The site on XisI, a protein from the Terrabacteria group, poses a mixed chemical problem. Aromatic side chains lie among charged residues and backbone groups that need hydrogen-bond partners, so a binder has to cover greasy surface without stranding the polar atoms beside it.

Target sequence: MERINYSELIQKILKGHLANDLNDTEVQLICDPKEHHYLIINLGWKEAEYQRVYGCIIHIDIKDNKIWIQRDFTEVGIANELLAAGVPKQDIVLGFQAPYKRKFTEFAVG

Starting minibinder, 94 residues: MTVIEKTIEYIKENYPEIYEENKKDFAAELKEYGSDEFLSQYKPRYRIISLAILYQLADFLQAKYALSSKEEGAAEKAKEIYKKIIEYAKKKLQ

Backbone model:
């Protein structure tokens, strides 16, 4: 049986979330496939206000053979994209939820 | 006021039982995500980030309400309430 390679899947999904920003900011994909950290960061400067823009939009880890969604500031929802790609619910953890909240989800608690 | 703050105030005014039962969760949400300081980190994405935060909050509240209620039809009622909450937020973002 062919197994889903979670690292390759996560990288494919995150590449689909890259966008050109016409303001003074950019979006960077950061992948560490050795330690399994996958992030999209929005960064730059708001020119009119001289304000630093720096924030994580998506942060995904793989640990203990499960996909941990540590931050998900997308409208579609990273968990929904993983489910559509065939990832079992029990391999997905909503890491952005405090531990006590995870029992109210369809996903793994940890 | 951010849309996070406006939406939690809308819940307080229109669904006071939900507000009172979840006061601590709303306070934590406001502290972490509700400020202009936090949201300005993402400024060109304010609409998208605000909706993502509110969807995540609404999903949690809906699931908690449906699980904790013993009334028949609680899950359906929860879905309708949180749909209205998200519709409010979307209107405030236009």
């Amino acid at each position: 049986m062919e197994r889903i390679n979670y690292s390759e899947l996560i990288q494919k999904i995150l590449k689909g979330h890259l966008a050109n920003d016409l303001n003074d900011t950019e979006v960077q994909l950061i992948c560490d496939p050795k330690e399994h950290h996958y992030l999209i960061i929005n960064l730059g400067w708001k020119e009119a206000e001289y304000q630093r823009v720096y924030g994580c939009i998506i942060h995904i880890d793989i640990k203990d053979n499960k996909i941990w969604i540590q931050r998900d500031f997308t409208e579609v929802g990273i968990a929904n994209e993983l489910l559509a790609a065939g990832v079992p619910k029990q391999d997905i953890v909503l890491g952005f939820q405090a531990p006590y909240k995870r029992k109210f989800t369809e996903f793994a608690v940890g | 006021m951010t849309v996070i703050e406006k939406t939690i105030e809308y819940i307080k005014e229109n669904y006071p039982e939900i507000y009172e039962e979840n006061k601590k969760d709303f306070a934590a949400e406001l502290k972490e995500y509700g400020s202009d300081e936090f949201l300005s980190q993402y400024k060109p994405r304010y609409r998208i980030i605000s909706l993502a935060i509110l969807y995540q909050l609404a999903d949690f509240l809906q699931a908690k309400y449906a699980l904790s209620s013993k009334e028949e039809g609680a899950a359906e009622k929860a879905k309708e309430i949180y749909k209205k909450i998200i519709e409010y937020a979307k209107k405030k973002l236009q």

The binder met the target through helices 2, 3 and 4 and the loop before helix 4. Each variant was compared with the reference, the best design up to that point, which was initially the starting sequence. All structures and outcomes here are model predictions, and none has been tested experimentally.

## Variant 1: R45L

Binder R45, at the start of helix 4, rested against target I57. Put simply, R45L was predicted to make the binder stick less tightly, and it was dropped. Leucine still reached I57 and added target L22 and N42, which suggests that extra nonpolar contact could not replace arginine's length or charge.

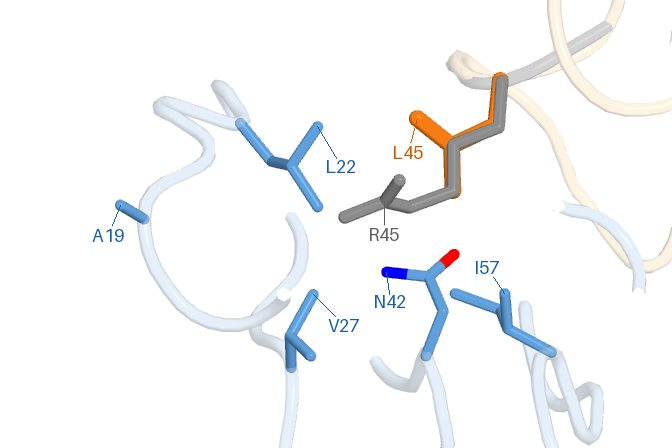
R45L near target L22, N42 and I57, with the old side chain gray, the new one orange and target residues blue. These views use one predicted model apiece and draw its polar contacts as dashes; the discussion ignores those that don't recur across predictions.

## Variant 2: K64V

Farther along helix 4, K64 lay against target F104. With K64V in place, the binder appeared to match the reference in predicted binding, and the swap was not kept. Valine also met F104, although binder F60 lost touch with that ring. The lysine's charge was probably dispensable.

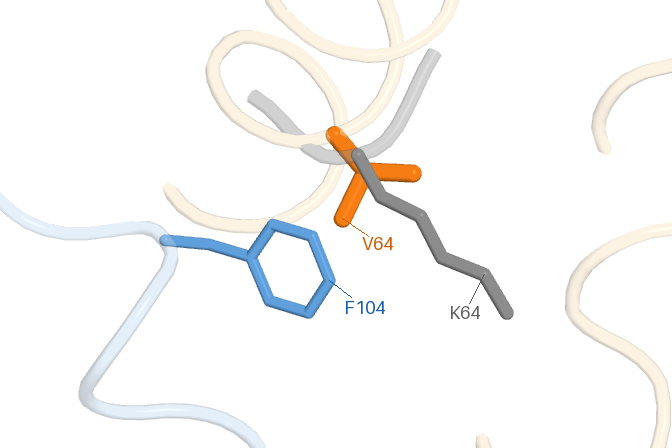
K64V beside target F104.

## Variant 3: S40Y

S40 in binder helix 3 formed a hydrogen bond with target Q51. The S40Y variant kept its predicted affinity, leaving the reference unchanged. Tyrosine preserved the bond and also leaned on Q51, but covering this polar side chain apparently added little.

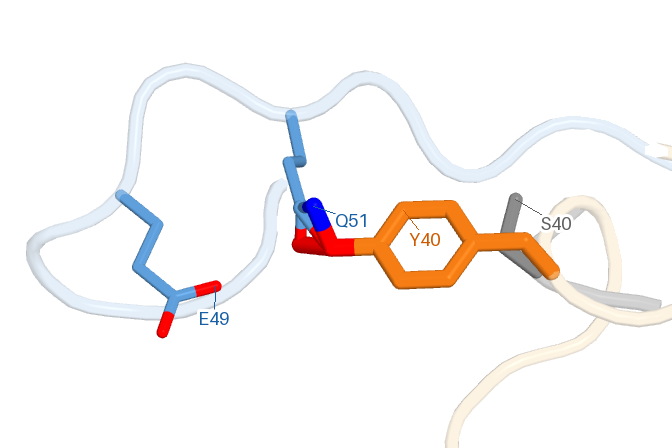
S40Y with target E49 and Q51.

## Variant 4: Y42F and R45L

Y42 in binder helix 3 nestled against target G55, C56, I57 and F73, hydrogen bonding to R71 and the C56 backbone. Y42F, paired with R45L beside target I57, disfavored binding in the model and was set aside. Phenylalanine, lacking the hydroxyl, lost both bonds, while L45 only grazed the target. Since R45L had been unfavorable alone, the hydroxyl's own worth remained unclear.

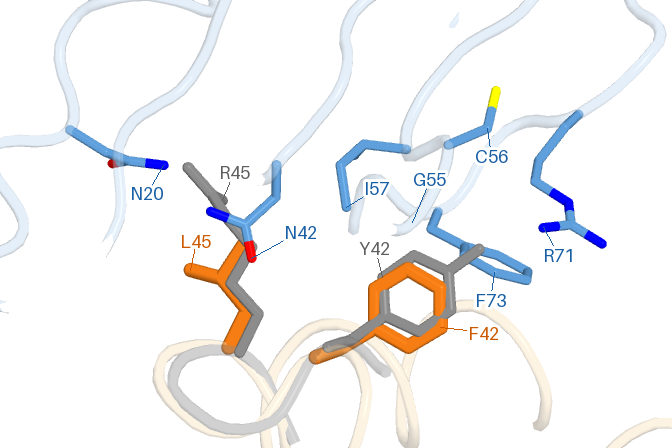
Y42F and R45L among target N42, G55, C56, I57, R71 and F73.

## Variant 5: Y33D and Q56M

Y33 in binder helix 2 touched target F73, while Q56 in helix 4 met target F96 and hydrogen bonded to the D72 backbone. Together, Y33D and Q56M were predicted to make the binder stick far less tightly, and were rejected. The binder could not be placed reliably. A charge near F73 or the loss of glutamine's bonding amide could have been responsible.

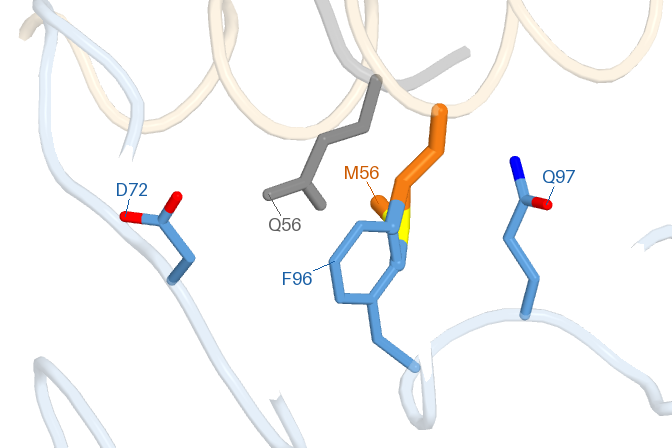
Q56M with target D72, F96 and Q97.

## Variant 6: E32Q, R45L and A52Q

E32 in binder helix 2 brushed target R71, and in helix 4, R45 and A52 met target I57 and F73, respectively. With all three swaps in place, the modelled binder underperformed the reference, which stood. Q32 found no stable partner, L45 shifted to target L22, and Q52 spanned target F73 and T74. R45L may have accounted for the decline by itself.

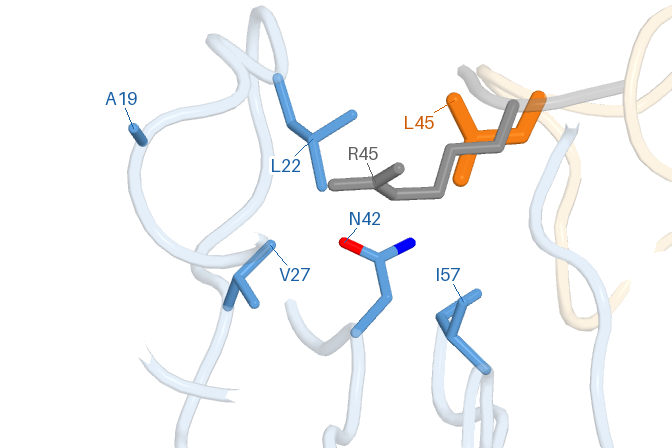
R45L with target A19, L22, V27, N42 and I57.

## Variant 7: F38A

F38 in binder helix 3 sat against target F73. The F38A variant lost predicted affinity and was discarded. Alanine made no lasting contact, and binder Y42 lost both its packing and its hydrogen bond with target C56. The large ring therefore seemed to cover F73 while also helping to position Y42.

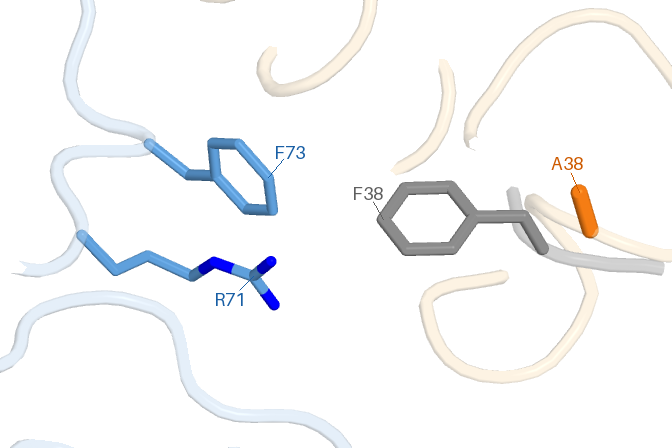
F38A near target R71 and F73.

## Variant 8: D25W

D25 in binder helix 2 was hydrogen bonded to target Y100. D25W at this part of the interface disfavored computed binding, so aspartate stayed. Tryptophan lay against target K101 and gave up the bond. A small acidic group probably suited the neighboring hydroxyl and positive charge better than a bulky ring did.

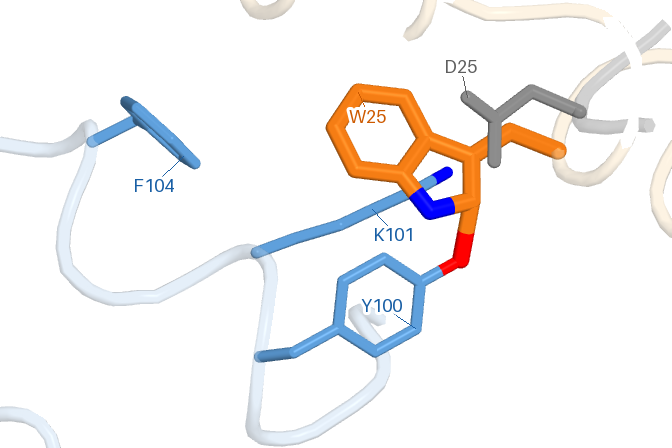
D25W beside target Y100, K101 and F104.

## Variant 9: S40Y, Q41N and R45S

Binder S40 bonded to target Q51, its helix 3 neighbor Q41 paired backbone to backbone with target Y54, and R45 touched target I57. The three swaps were predicted to loosen binding greatly, and none was kept. No dependable binding geometry emerged. S40Y had been neutral alone, so suspicion fell on Q41N, R45S or the combination.

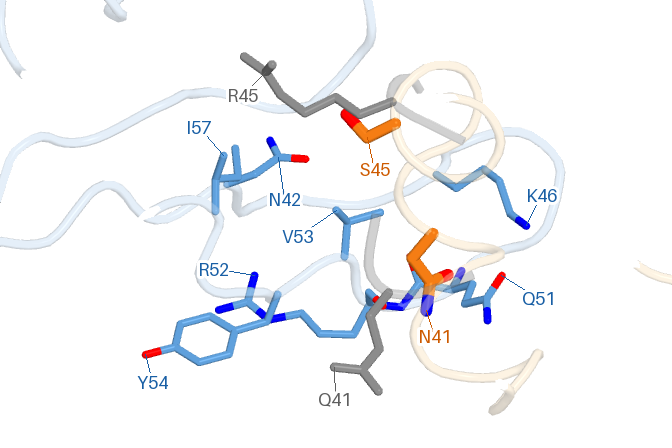
R45S and Q41N laid onto the earlier design's pose, near target N42, Q51, Y54 and I57.

## Variant 10: Y55N

Y55 in binder helix 4 made only glancing contact with target E75. With Y55N in place, the binder was predicted to outbind the reference by a wide margin, and it became the new reference. Asparagine had no steady target partner, but in the binder's loop K43 gained a hydrogen bond to target Q51 and P44 met target V53. Removing a bulky, little-used ring may have let the binder settle more favorably.

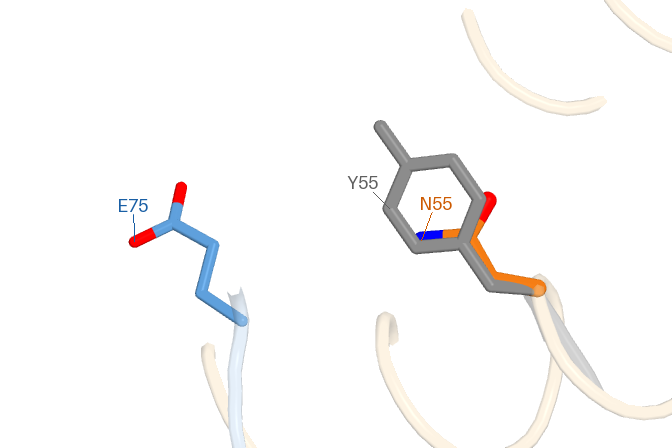
Y55N near target E75.

## Variant 11: R45W

In the new reference, binder R45 still rested on target I57. The R45W variant suffered a large loss of predicted affinity and was dropped. Tryptophan contacted target V27 and hydrogen bonded to N42, while the loop's new contacts with target Q51 and V53 vanished. The rigid ring may have displaced the adjoining loop.

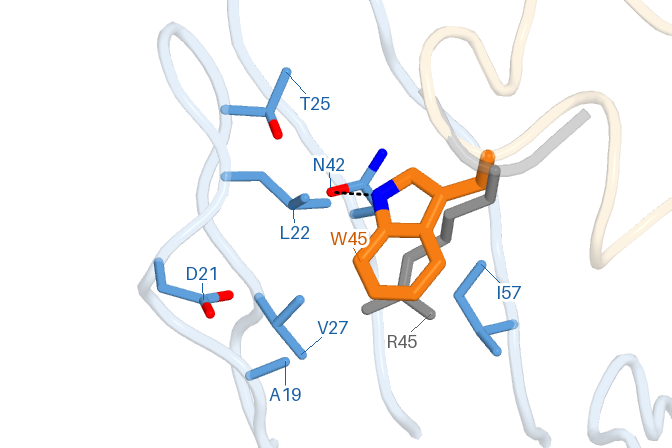
R45W among target L22, V27, N42 and I57.

## Variant 12: Q41W, R45L and I48H

Binder Q41 held the backbone bond to target Y54, R45 met target I57, and I48 in helix 4 skimmed target F73 and E75. The three swaps strongly disfavored modelled binding and were rejected. W41 kept the backbone bond and lay against target R52 and Y54, L45 touched target N42 and I57, and H48 stayed peripheral. Binder K43 lost its bond to target Q51, but the contacts did not explain so large a fall.

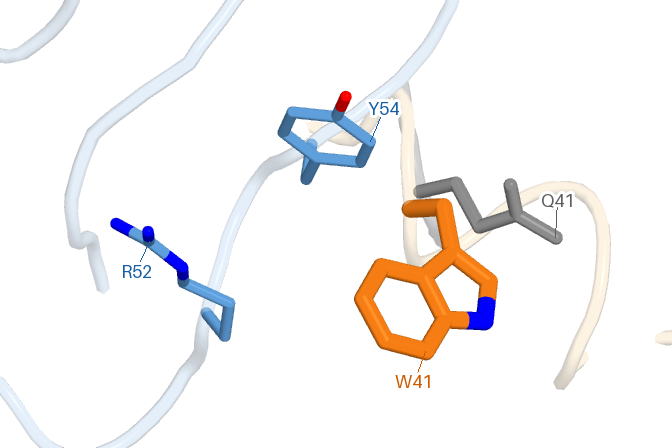
Q41W beside target R52 and Y54.

## Variant 13: R45N

This swap put a short, neutral amide where binder R45 had touched target I57. Put simply, R45N was predicted to make the binder stick far less tightly, so arginine remained. Asparagine met target L22 and bonded to N42, but contact with I57 and the loop's links to target Q51 and V53 were lost. Polarity alone seemed no substitute for a long, cationic side chain.

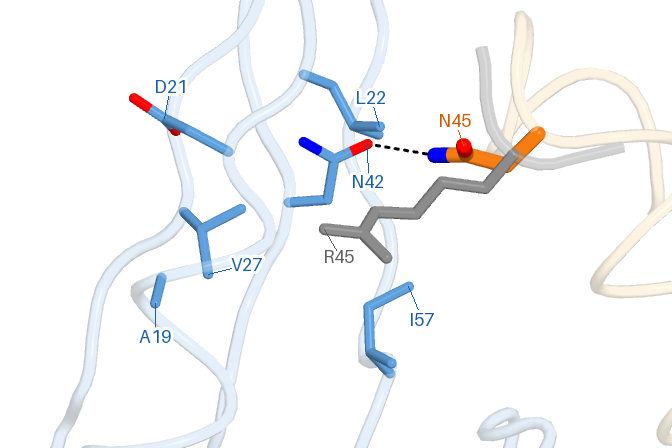
R45N with target D21, L22, N42 and I57.

## Variant 14: R45L and I48L

Binder R45 lay on target I57, with I48 at the fringe of target F73 and E75. With leucine at both positions, the binder fell short of the reference in predicted binding and was set aside. L45 contacted target N42 and I57, L48 remained marginal, and the loop again lost its links to target Q51 and V53. The result resembled R45L alone, making that swap the likelier cause.

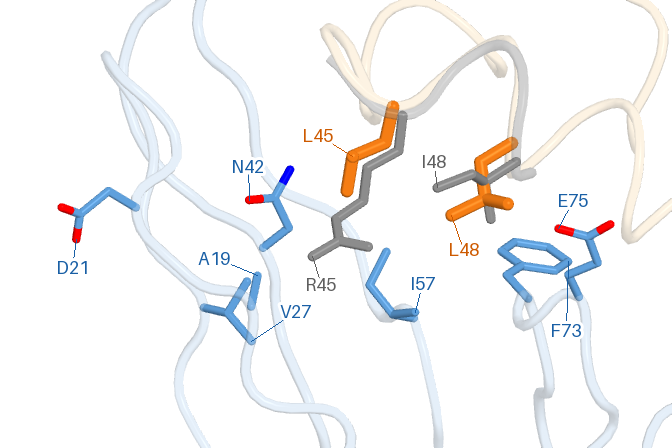
R45L and I48L near target N42, I57, F73 and E75.

## Variant 15: P44N and I49M

P44 in the binder's loop touched target N23 and V53, and I49 in helix 4 met target F73. The double variant kept its predicted affinity but was not adopted. N44 disengaged, while M49 stayed on F73. Binder Q41 and K43 lost their bonds to target Y54 and Q51, perhaps offset by new contacts, including a bond from binder S40 to Q51.

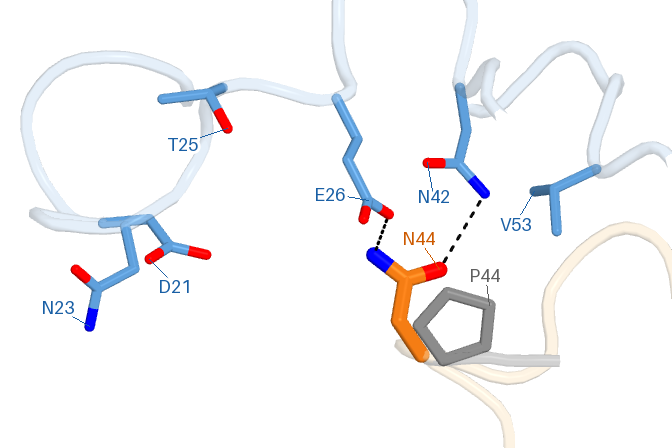
P44N with target N23, T25 and V53.

## Variant 16: F60Y, A63L and L67I

Binder F60, A63 and L67 lined helix 4 opposite target F104, with F60 also reaching target K101. The swaps in this region had a neutral influence on computed binding, and the reference stood. All three replacements kept the same partners, suggesting that this patch accepted several shapes of largely nonpolar side chain.

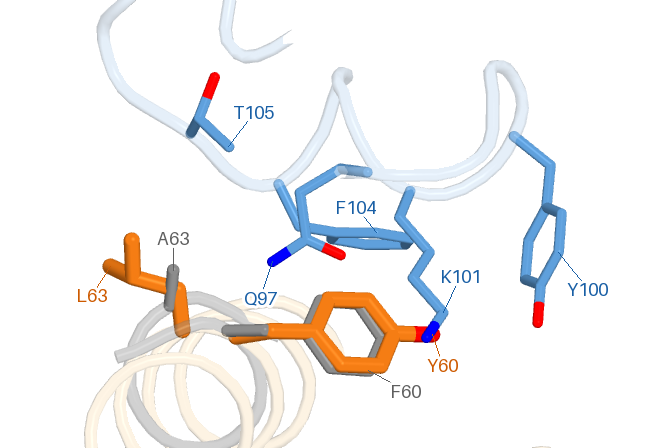
F60Y and A63L near target Y100, K101 and F104.

## Variant 17: N55K and L67A

In binder helix 4, N55 had no regular target contact and L67 touched target F104. Together, N55K and L67A were predicted to make the binder stick more tightly, and both entered the reference. K55 remained free of the target, A67 still met F104, and binder Q56 gained a backbone hydrogen bond to target Q97. Lysine favors helices more than asparagine does and might complement nearby target E75, but neither swap was tried alone.

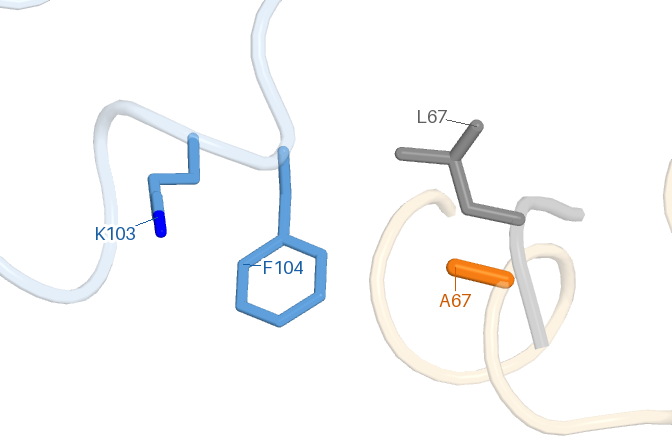
L67A beside target K103 and F104.

## Variant 18: I49V, A52I and S68E

Binder I49 and A52 both contacted target F73, while S68, farther along helix 4, had no stable partner. With all three swaps in place, the modelled binder outbound the reference and replaced it. V49 stayed on F73, I52 extended across target F73, T74 and E75, and E68 brushed target F104. Backbone bonds to target Y54 and Q97 gave way, and one from binder K43 to target N42 appeared. Broader coverage by I52 was a plausible contributor, though the gain belonged to the set.

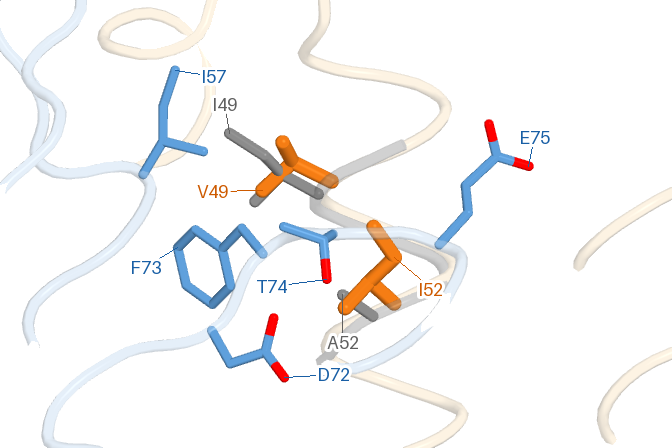
A52I and I49V around target F73, T74 and E75.

## Variant 19: K43G and Y82K

K43 in the binder's loop formed a salt bridge with target E47 and hydrogen bonds with target Q51 and N42. Y82 in helix 5 had no persistent target contact. The variant carrying K43G and Y82K gained predicted affinity and became the reference. G43 only grazed target V53, but binder Q41 recovered its backbone bond to target Y54, R45 met target N42, and D25 met target K101. Glycine's flexibility may have eased the loop into place, although an indirect effect of Y82K could not be excluded.

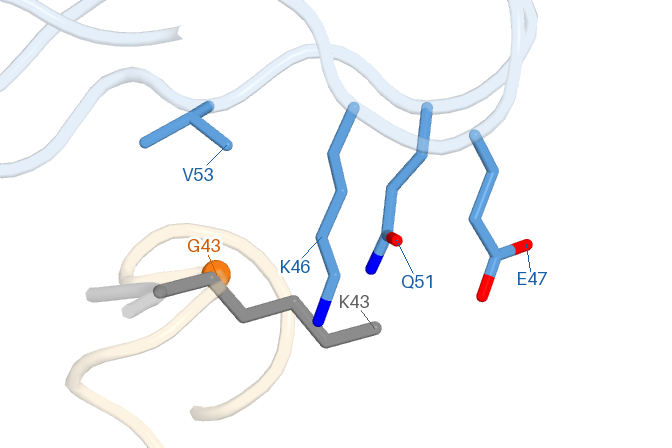
K43G near target K46, E47, Q51 and V53.

## What the predictions favored

Variant 19 was the best design overall, with far stronger predicted binding than the start. It carried K43G, I49V, A52I, Y55K, L67A, S68E and Y82K.

Final sequence: MTVIEKTIEYIKENYPEIYEENKKDFAAELKEYGSDEFLSQYGPRYRIVSLIILKQLADFLQAKYAAESKEEGAAEKAKEIKKKIIEYAKKKLQ

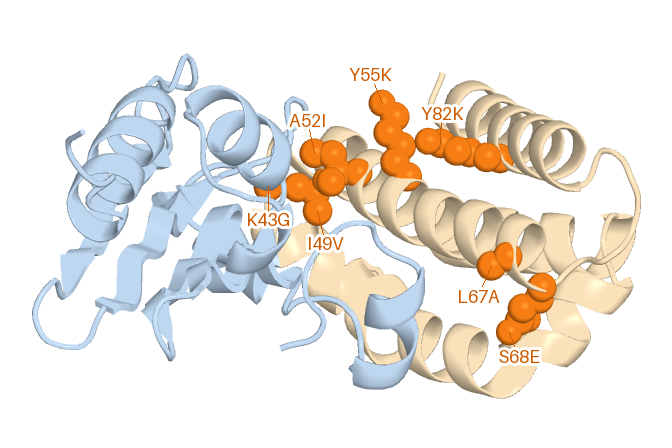
The final complex, with the target pale blue, the binder pale orange and side chains that differ from the start as orange spheres.

The predictions favored a nonpolar enclosure for target F73, built from aromatic binder residues at 38 and 42 and aliphatic ones at 49, 52 and 53. Polar anchors surrounded it: binder Y42 bonded to target C56 and R71, Q41 to the target Y54 backbone, and Q56 to the target D72 backbone. Acidic binder residues at 25 and 32 paired with target K101 and R71. The patch at target F104 was more permissive, accepting varied side chains at binder positions 60, 63, 64 and 67.

At binder position 45, the predictions preferred arginine to leucine, tryptophan or asparagine. At 55, they favored a polar, nonaromatic residue, with Y55N giving the only gain traceable to a single swap. Glycine at 43 was favored in company with Y82K. They argued against shrinking F38 to alanine, putting tryptophan at 25 or combining Y33D with Q56M, and against judging a swap simply by how much more of the target it touched.